# A nanobody against an S4 domain-containing protein

The target is an S4 domain-containing protein from Tissierellia, possibly a single domain of it.

Target sequence: MRLDKFLKVSRIIKRRTVAKDAVVNGFIKLNGNPAKPGSEVKLGDVISFESNRGNSKFVVIGLTQKDEAYVRMANENE

The binder is a 119-residue nanobody, numbered sequentially rather than by an antibody scheme.

Starting sequence: QVQLQESGGGLVQAGGSLRLSCAASGTISDDYIMGWYRQAPGKQREWVAGILGYDITNYADFVKGRFTISRDNAKNTVFLQMNSLKPEDTAVYYCNRKPPAPGGEPGPWGKGTQVTVSS

The two are predicted to dock like this:
């Protein structure tokens, strides 16, 4: 699944256009590196970005609406 | 046609703090990236920080946790809190908005606000 779509469907970013802009303009890291516009999301990937409330960090645990959840919060070791 | 005006610059000693403001003449859409840029004499203008939506932020490496970009709830003012200022931060600071499309250009530049950091 493309990263911008994943950010929207997982509700990390409410609007698809905002999610796309966040990826294109380098706001999103994938596995610690700035995400590329064509990035794809895989199980076990770590998605992170800075926010005014501190850093947000998520582990990908699902890729479909049939999964129980798309993400969990990363723990301090991840 | 939203207009932007920078303010809050001044003279400060090294290690000091300033808070810059970017006042818009009206509400700016959440889809626009608001950014701070700076230009020192004889240098190219460089990006400093960006904010998308209410709280998604990004920073240039050279401000490494010293600067904080934020946006008020009315969505018409963007701030840059600058802490631990260095003489190298001396520049004219500009805010601008960038449309969401890839390759979109910032709008026209304003006059900016001068920040001068003395040693």
């Amino acid at each position: 699944m493309r990263l911008d779509k994943f950010l929207k469907v997982s509700r990390i970013i409410k609007r698809r256009t905002v999610a796309k802009d966040a990826v294109v303009n380098g706001f999103i890291k994938l596995n610690g590196n700035p995400a590329k516009p064509g990035s794809e999301v895989k199980l076990g990937d770590v998605i992170s970005f800075e926010s005014n409330r501190g850093n947000s960090k998520f582990v990908v645990i699902g890729l479909t609406q049939k999964d129980e959840a798309y993400v969990r919060m990363a723990n301090e070791n991840e | 046609q939203v207009q932007l005006q920078e303010s809050g610059g001044g003279l400060v000693q090294a290690g000091g703090s300033l808070r810059l403001s970017c006042a818009a003449s009206g509400t700016i859409s959440d889809d626009y990236i608001m950014g701070w840029y700076r230009q020192a004499p004889g240098k190219q203008r460089e990006w400093v920080a960006g904010i998308l939506g209410y709280d998604i932020t990004n920073y240039a490496d050279f401000v490494k946790g010293r600067f904080t970009i934020s946006r008020d709830n009315a969505k018409n003012t963007v701030f840059l809190q600058m802490n631990s200022l260095k003489p190298e931060d001396t520049a004219v600071y500009y805010c601008n908005r960038k449309p969401p499309a890839p390759g979109g250009e910032p709008g026209p530049w304003g006059k900016g606000t001068q920040v001068t950091v003395s040693s």

The target's site combines a helix (Val18, Asp21, Ala22, Asn25), a strand (Phe49, Glu50) and loops bearing Ile13, Lys14, Arg15, Gly26, Phe27, Asn52 and Arg53. All structures and effects on binding described here are computed predictions, not measurements. Below, target residues are marked as such, and all others belong to the binder.

## Round 1: P100I and P102I

In CDR3, Pro100 grazes target Asp21 and Asn25, while Pro102 rests against target Val24. Replacing both with isoleucine is predicted to be detrimental to binding. The variant cannot be placed reliably, so contacts offer no explanation.

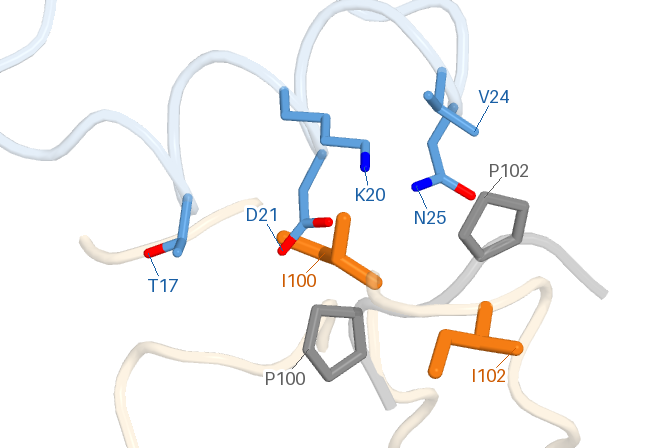
P100I and P102I, laid onto the earlier pose near target Asp21, Val24 and Asn25, with old side chains gray, new ones orange and target residues blue. The close-ups each come from a single predicted structure, whose polar contacts are dashed; the text follows the consensus of the predictions, so the two can differ.

## Round 2: D55E, K98I and P100G

Asp55 in CDR2 pairs backbones with target Asn52. In CDR3, Lys98 hydrogen-bonds to target Asn25, which Pro100 brushes. With these replacements, modelled binding gets worse. No dependable complex emerges, and no single replacement can be blamed.

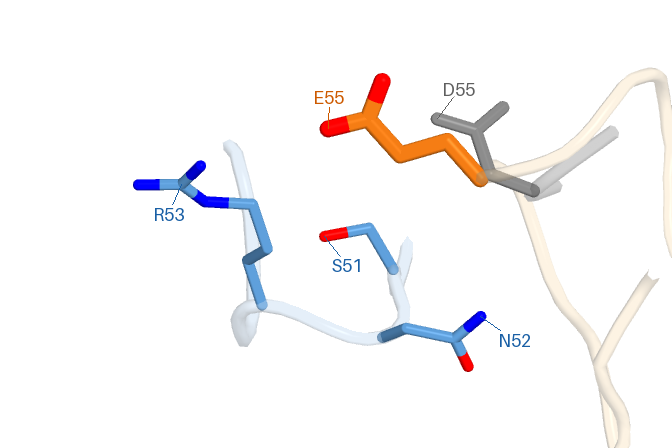
D55E beside target Ser51, Asn52 and Arg53.

## Round 3: L52R, D55E and N58I

In CDR2, Leu52 lies against target Val18, Asp21, Ala22 and Phe27, and Asp55 pairs with target Asn52. Asn58 bonds to the backbone of target Gly26 and leans on target Phe27. Relative to the starting design, predicted binding deteriorates. The pose is uncertain, but a charge in a largely nonpolar patch and the removal of a hydrogen-bonding amide are both plausible costs.

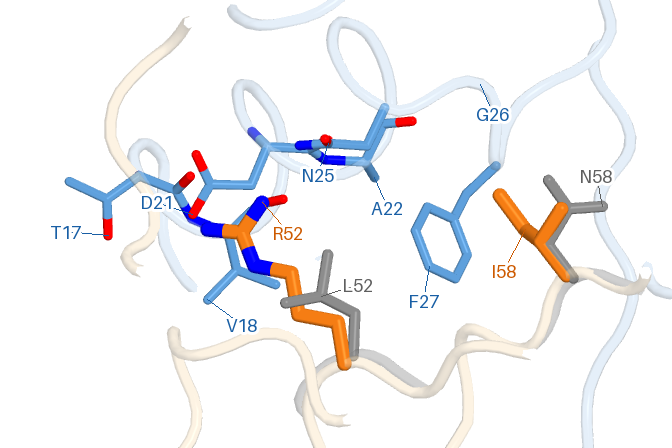
L52R and N58I, laid onto the earlier pose near target Val18, Gly26 and Phe27.

## Round 4: P100G and A101E

Pro100 and Ala101 in CDR3 both skim target Asp21. The predicted effect of the replacements is stronger binding, and this becomes the best design so far. Both new residues still only skim target Asp21, so their contacts do not explain the gain.

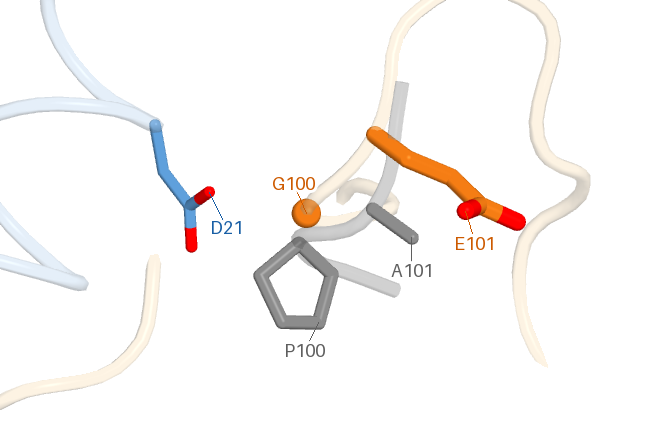
P100G and A101E beside target Asp21.

## Round 5: Y54L, K98S and P102K

Tyr54 in CDR2 makes a backbone hydrogen bond to target Asn52, while Lys98 and Pro102 rest on target Asn25 and Val24, respectively. With the replacements applied, binding is expected to be maintained, and the round 4 design stays. All three contacts fade, but Ile33 in CDR1 gains target Ala22 and Leu52 gains target Ile13, which may compensate.

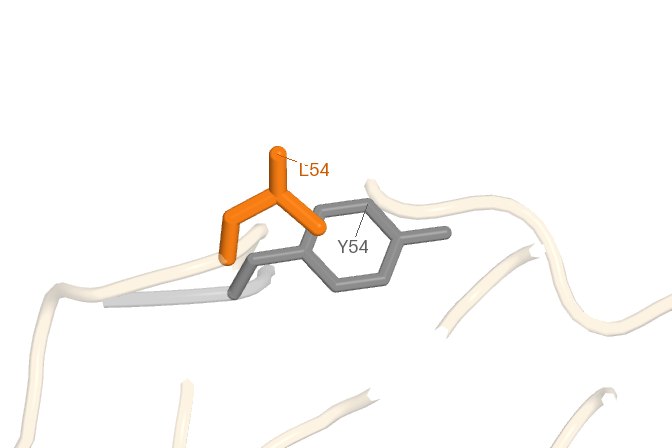
Y54L, with no target residue near enough to draw.

## Round 6: I28L, D55G and P99G

Ile28 in CDR1 has no lasting contact, and Pro99 in CDR3 grazes target Asn25. Asp55 pairs with target Asn52 and forms a salt bridge with target Arg53. The variant is expected to bind like the best design so far and is not kept.

Gly55 retains the backbone pairing, which needs no side chain, and Leu52 gains target Ile13. The salt bridge, the Tyr54 bond and the Pro102 contact disappear, suggesting that none is indispensable.

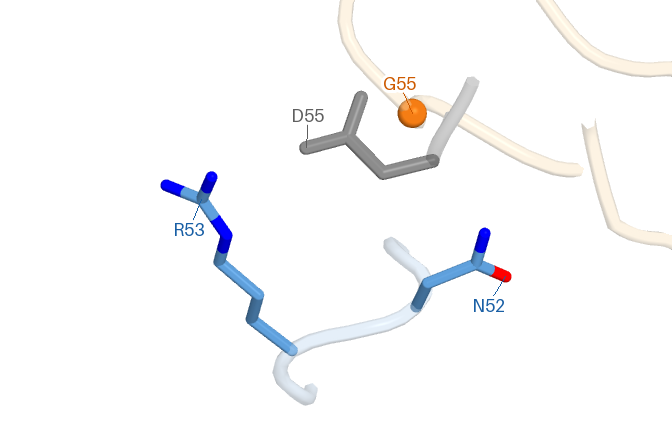
D55G beside target Asn52 and Arg53.

## Round 7: I51S, L52F and Y59K

In CDR2, Leu52 sits against target Val18 and Phe27. Ile51 brushes target Phe27 and Asn52, and Tyr59 brushes target Glu50 and Asn52. These replacements are predicted to be highly detrimental to binding. No reliable pose results; phenylalanine may crowd the patch, or serine may weaken the loop's support.

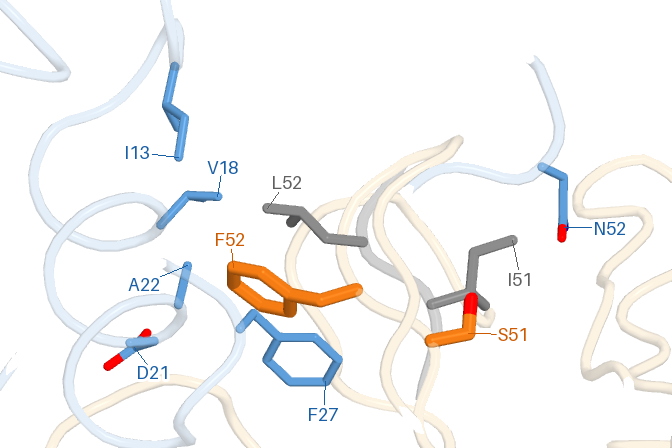
L52F and I51S near target Ile13, Val18 and Phe27.

## Round 8: D55E and P99G

Asp55 engages target Asn52 and Arg53, while Pro99 lightly meets target Asn25. With this pair of replacements, computed binding gets worse. Glu55 keeps both interactions, Gly99 grazes target Asp21, and Pro102 leaves target Val24. That loss also occurs in round 6 without net harm, so the cause is unclear.

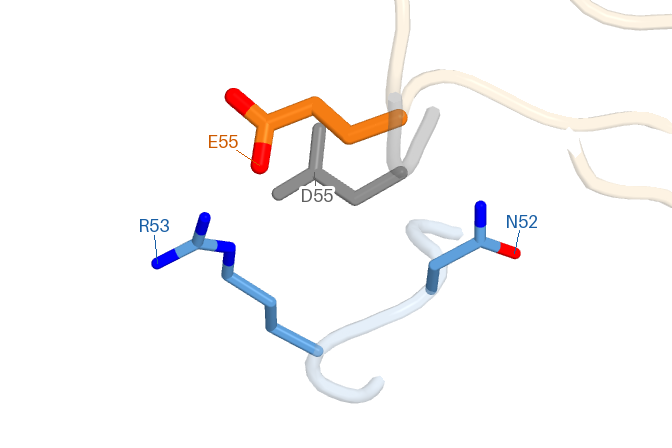
D55E beside target Asn52 and Arg53.

## Round 9: Y54D, P99V, G100P and E101A

Tyr54 has its backbone bond to target Asn52. Pro99 skims target Asn25, and Gly100 and Glu101 skim target Asp21. Relative to the best design so far, predicted binding deteriorates sharply, leaving no trustworthy pose. Undoing round 4 probably contributes, although the other replacements may too.

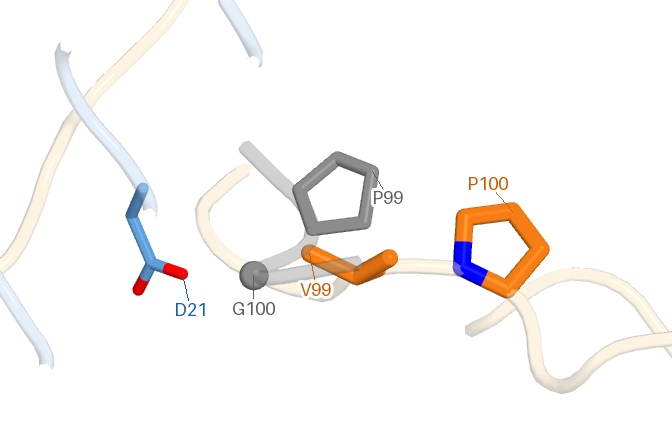
P99V and G100P, laid onto the earlier pose beside target Asp21.

## Round 10: G50N, L52R, Y54N and D55P

In CDR2, Gly50 grazes target Phe27, Leu52 covers target Val18 and Phe27, and Tyr54 and Asp55 make backbone bonds to target Asn52. The expected effect is much weaker binding. The complex is uncertain, but arginine again brings charge to a nonpolar patch, and proline, lacking an amide hydrogen, could disrupt backbone pairing.

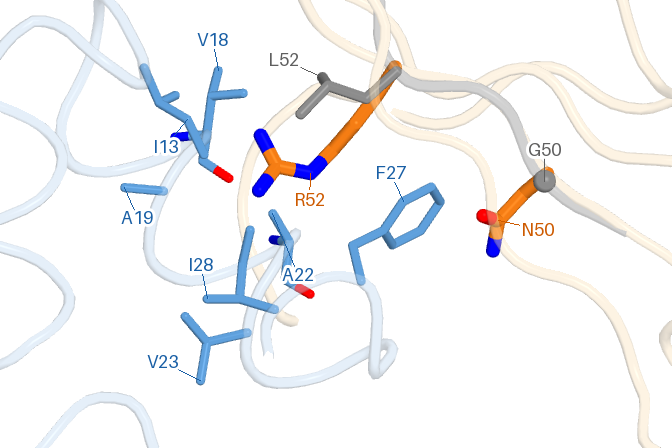
L52R and G50N, laid onto the earlier pose near target Ile13, Val18 and Phe27.

## Round 11: D55R, T57S and G100I

Asp55 engages target Asn52 and Arg53, nearby Thr57 pairs backbones with target Glu50, and Gly100 brushes target Asp21. With these replacements, modelled binding is much reduced. The variant has no dependable placement. Repulsion between Arg55 and target Arg53 is one possible cause, consistent with uncharged glycine being tolerated earlier.

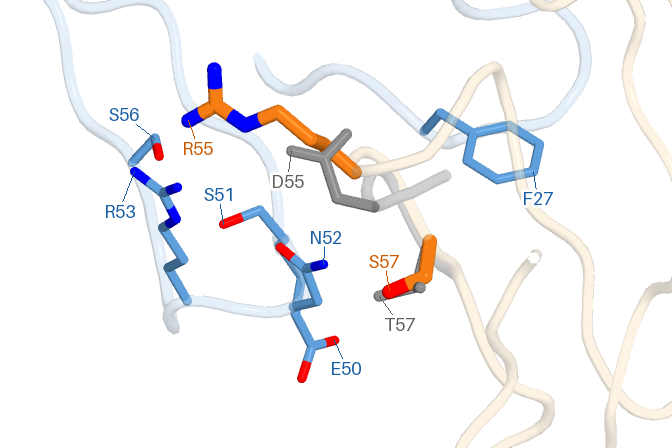
D55R and T57S near target Glu50, Asn52 and Arg53.

## Round 12: I51F, N58L and E101V

Asn58 bonds to the backbone of target Asn25 and Gly26 and rests on target Phe27. Ile51 skims target Phe27 and Asn52, and Glu101 skims target Asp21. The variant is expected to bind far more loosely, so the round 4 design stands. No pose is reliable, but leucine cannot make the amide's hydrogen bonds, a plausible cost shared with round 3.

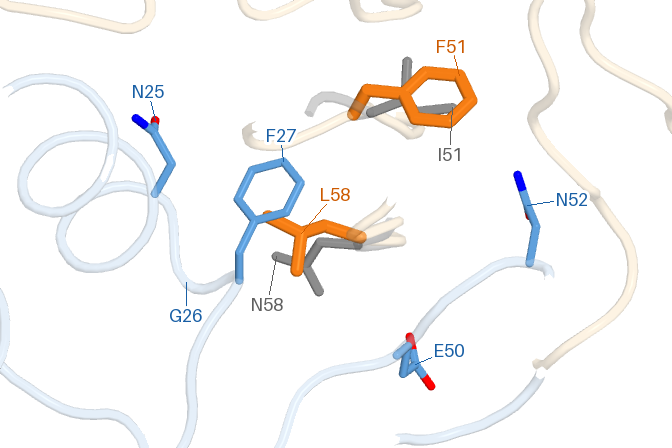
N58L and I51F, laid onto the earlier pose near target Asn25, Gly26 and Phe27.

## Round 13: K98I, P99G and G104R

In CDR3, Lys98 lies against target Asn25, Pro99 grazes it, and Gly104 has no regular partner. These replacements are predicted to be highly beneficial for binding and are carried forward.

Arg104 settles against target Asp21 in a salt bridge, and Ile98 keeps the contact with target Asn25. Gly99 and Gly100 gain backbone bonds to target Asn25 and Asp21, respectively. Ile33 gains target Ala22 and Leu52 gains target Ile13, while the Tyr54 bond and Pro102 contact lapse. A closer fit to the helix probably explains the gain. Arginine may be central, since K98I and P99G also appear in unimproved variants, but it is never tested alone.

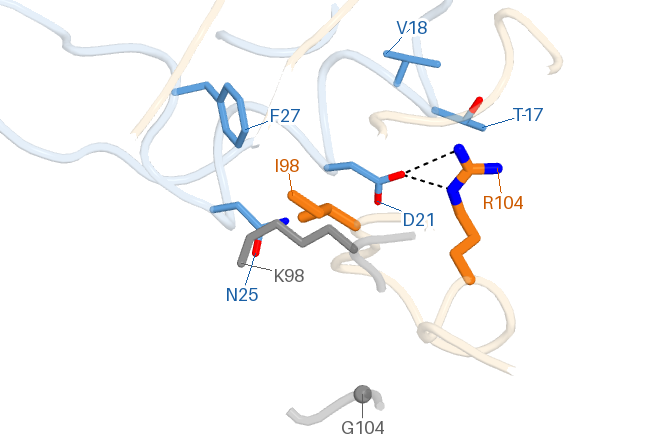
K98I and G104R near target Val18, Asp21 and Asn25.

## Round 14: D31Y, T57F and R104N

Asp31 in CDR1 forms a salt bridge with target Arg15, as Arg104 does with target Asp21. Thr57 pairs with target Glu50. With these replacements, modelled binding gets far worse.

Tyr31 contacts target Lys14 and Arg15, Phe57 keeps the pairing and spreads over target Glu50 to Asn52, and Asn104 hydrogen-bonds to target Asp21. Both salt bridges vanish, however, and other losses include Ile56 on target Phe27 and the Gly99 bond. The added contacts apparently cannot make up for these.

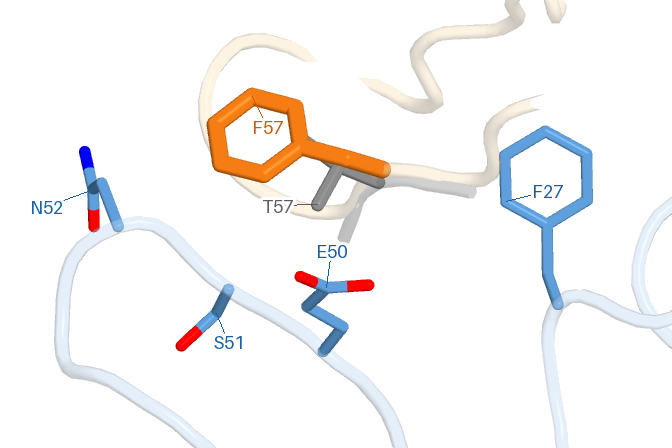
T57F near target Phe27, Glu50, Ser51 and Asn52.

## Round 15: I28L, Y32A, Y54D and D55E

In CDR1, Ile28 has no lasting contact and Tyr32 brushes target Val18. Tyr54 grazes target Asn52, and Asp55 bridges to target Arg53. Relative to the round 13 design, predicted binding improves, and all four replacements are kept.

Asp54 and Glu55 make backbone bonds to target Asn52, and Glu55 retains the salt bridge. Ile33 gains target Val18, while Asp31 packs less against target Arg15, and Ile69 and Glu101 lose backbone bonds. Renewed CDR2 pairing may help, but Y54D and D55E also occur in poorer variants, so any benefit seems to depend on context.

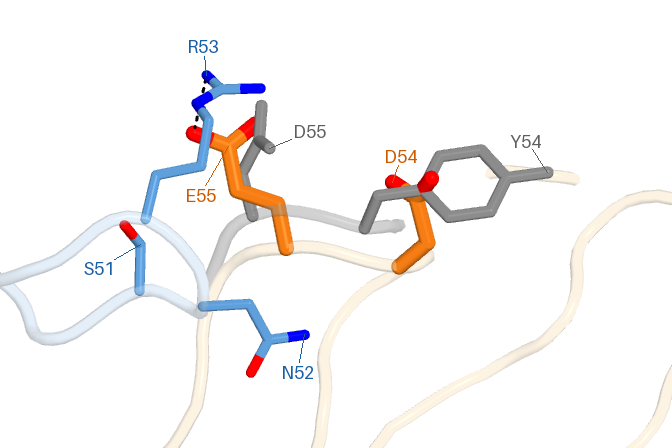
D55E and Y54D beside target Ser51, Asn52 and Arg53.

## Round 16: D31S, L52Y, T57H and G100D

Asp31 bridges to target Arg15, Leu52 rests on target Ile13 and Val18, Thr57 pairs with target Glu50, and Gly100 skims target Asp21. The predicted effect is much weaker binding. Without a reliable pose, the causes are conjectural: tyrosine may be too bulky, and Asp100 may repel target Asp21.

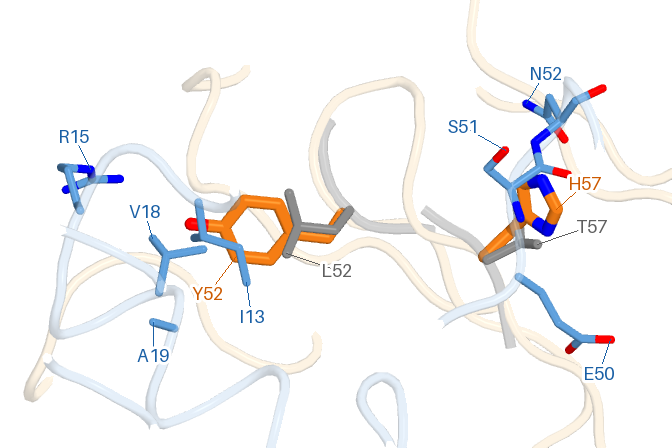
L52Y and T57H, laid onto the earlier pose near target Ile13, Val18 and Glu50.

## Round 17: D54Y, E101S, E105P and P106L

Asp54 makes a backbone bond to target Asn52. In CDR3, Glu101 grazes target Asp21, while Glu105 and Pro106 have no regular partners. With these replacements, computed binding is maintained, and the variant is not kept.

Tyr54 preserves the bond, and Ser101 brushes target Asn25. Salt bridges from Asp30 to target Lys14 and from Arg104 to target Asp21 disappear, suggesting that neither is essential.

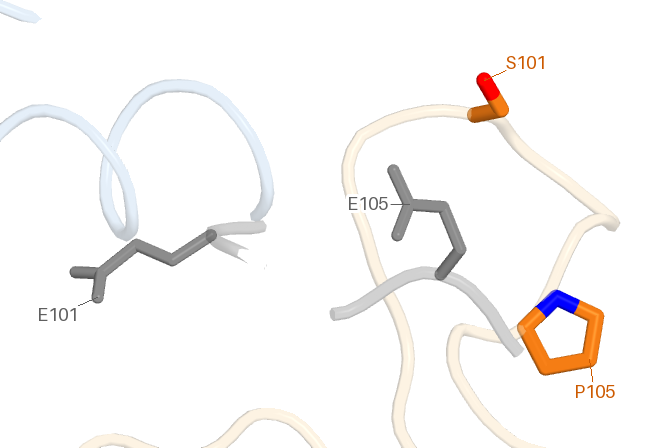
E101S and E105P, with the old binder laid onto the new pose and no target residue near enough to draw.

## The final design

The best design overall comes from round 15 and is predicted to bind far better than the start, with a confidently modelled interface. It carries I28L, Y32A, Y54D, D55E, K98I, P99G, P100G, A101E and G104R.

Final sequence: QVQLQESGGGLVQAGGSLRLSCAASGTLSDDAIMGWYRQAPGKQREWVAGILGDEITNYADFVKGRFTISRDNAKNTVFLQMNSLKPEDTAVYYCNRIGGEPGREPGPWGKGTQVTVSS

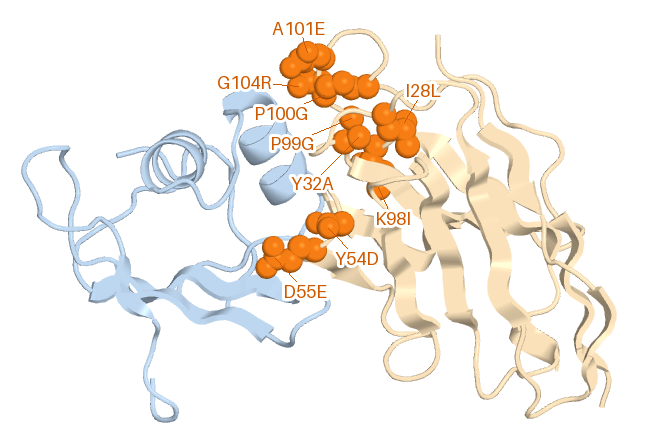
The final complex, with the target pale blue, the binder pale orange and side chains that differ from the start as orange spheres.

## What this target wants

The predictions favor an aliphatic core, with Ile33, Leu52 and Ile56 covering target Ile13, Val18, Ala22, Phe27 and Phe49. Beside it, they favor backbone bonds from positions 54, 55 and 57 to target Asn52 and Glu50, and an amide at 58 for the backbone of target Asn25 and Gly26. Position 54 tolerates varied side chains.

In CDR3, the favored combination is Ile98, glycines at 99 and 100, and Arg104, facing target Asn25 and Asp21. Acidic residues at 30, 31 and 55 complement target Lys14, Arg15 and Arg53, although some salt bridges can be lost without predicted harm.

The predictions disfavor arginine or aromatic rings at 52, nonpolar residues at 58, arginine or proline at 55, and giving up glycine at 100. Each warning rests on replacements made in groups, so the share of any one remains an inference.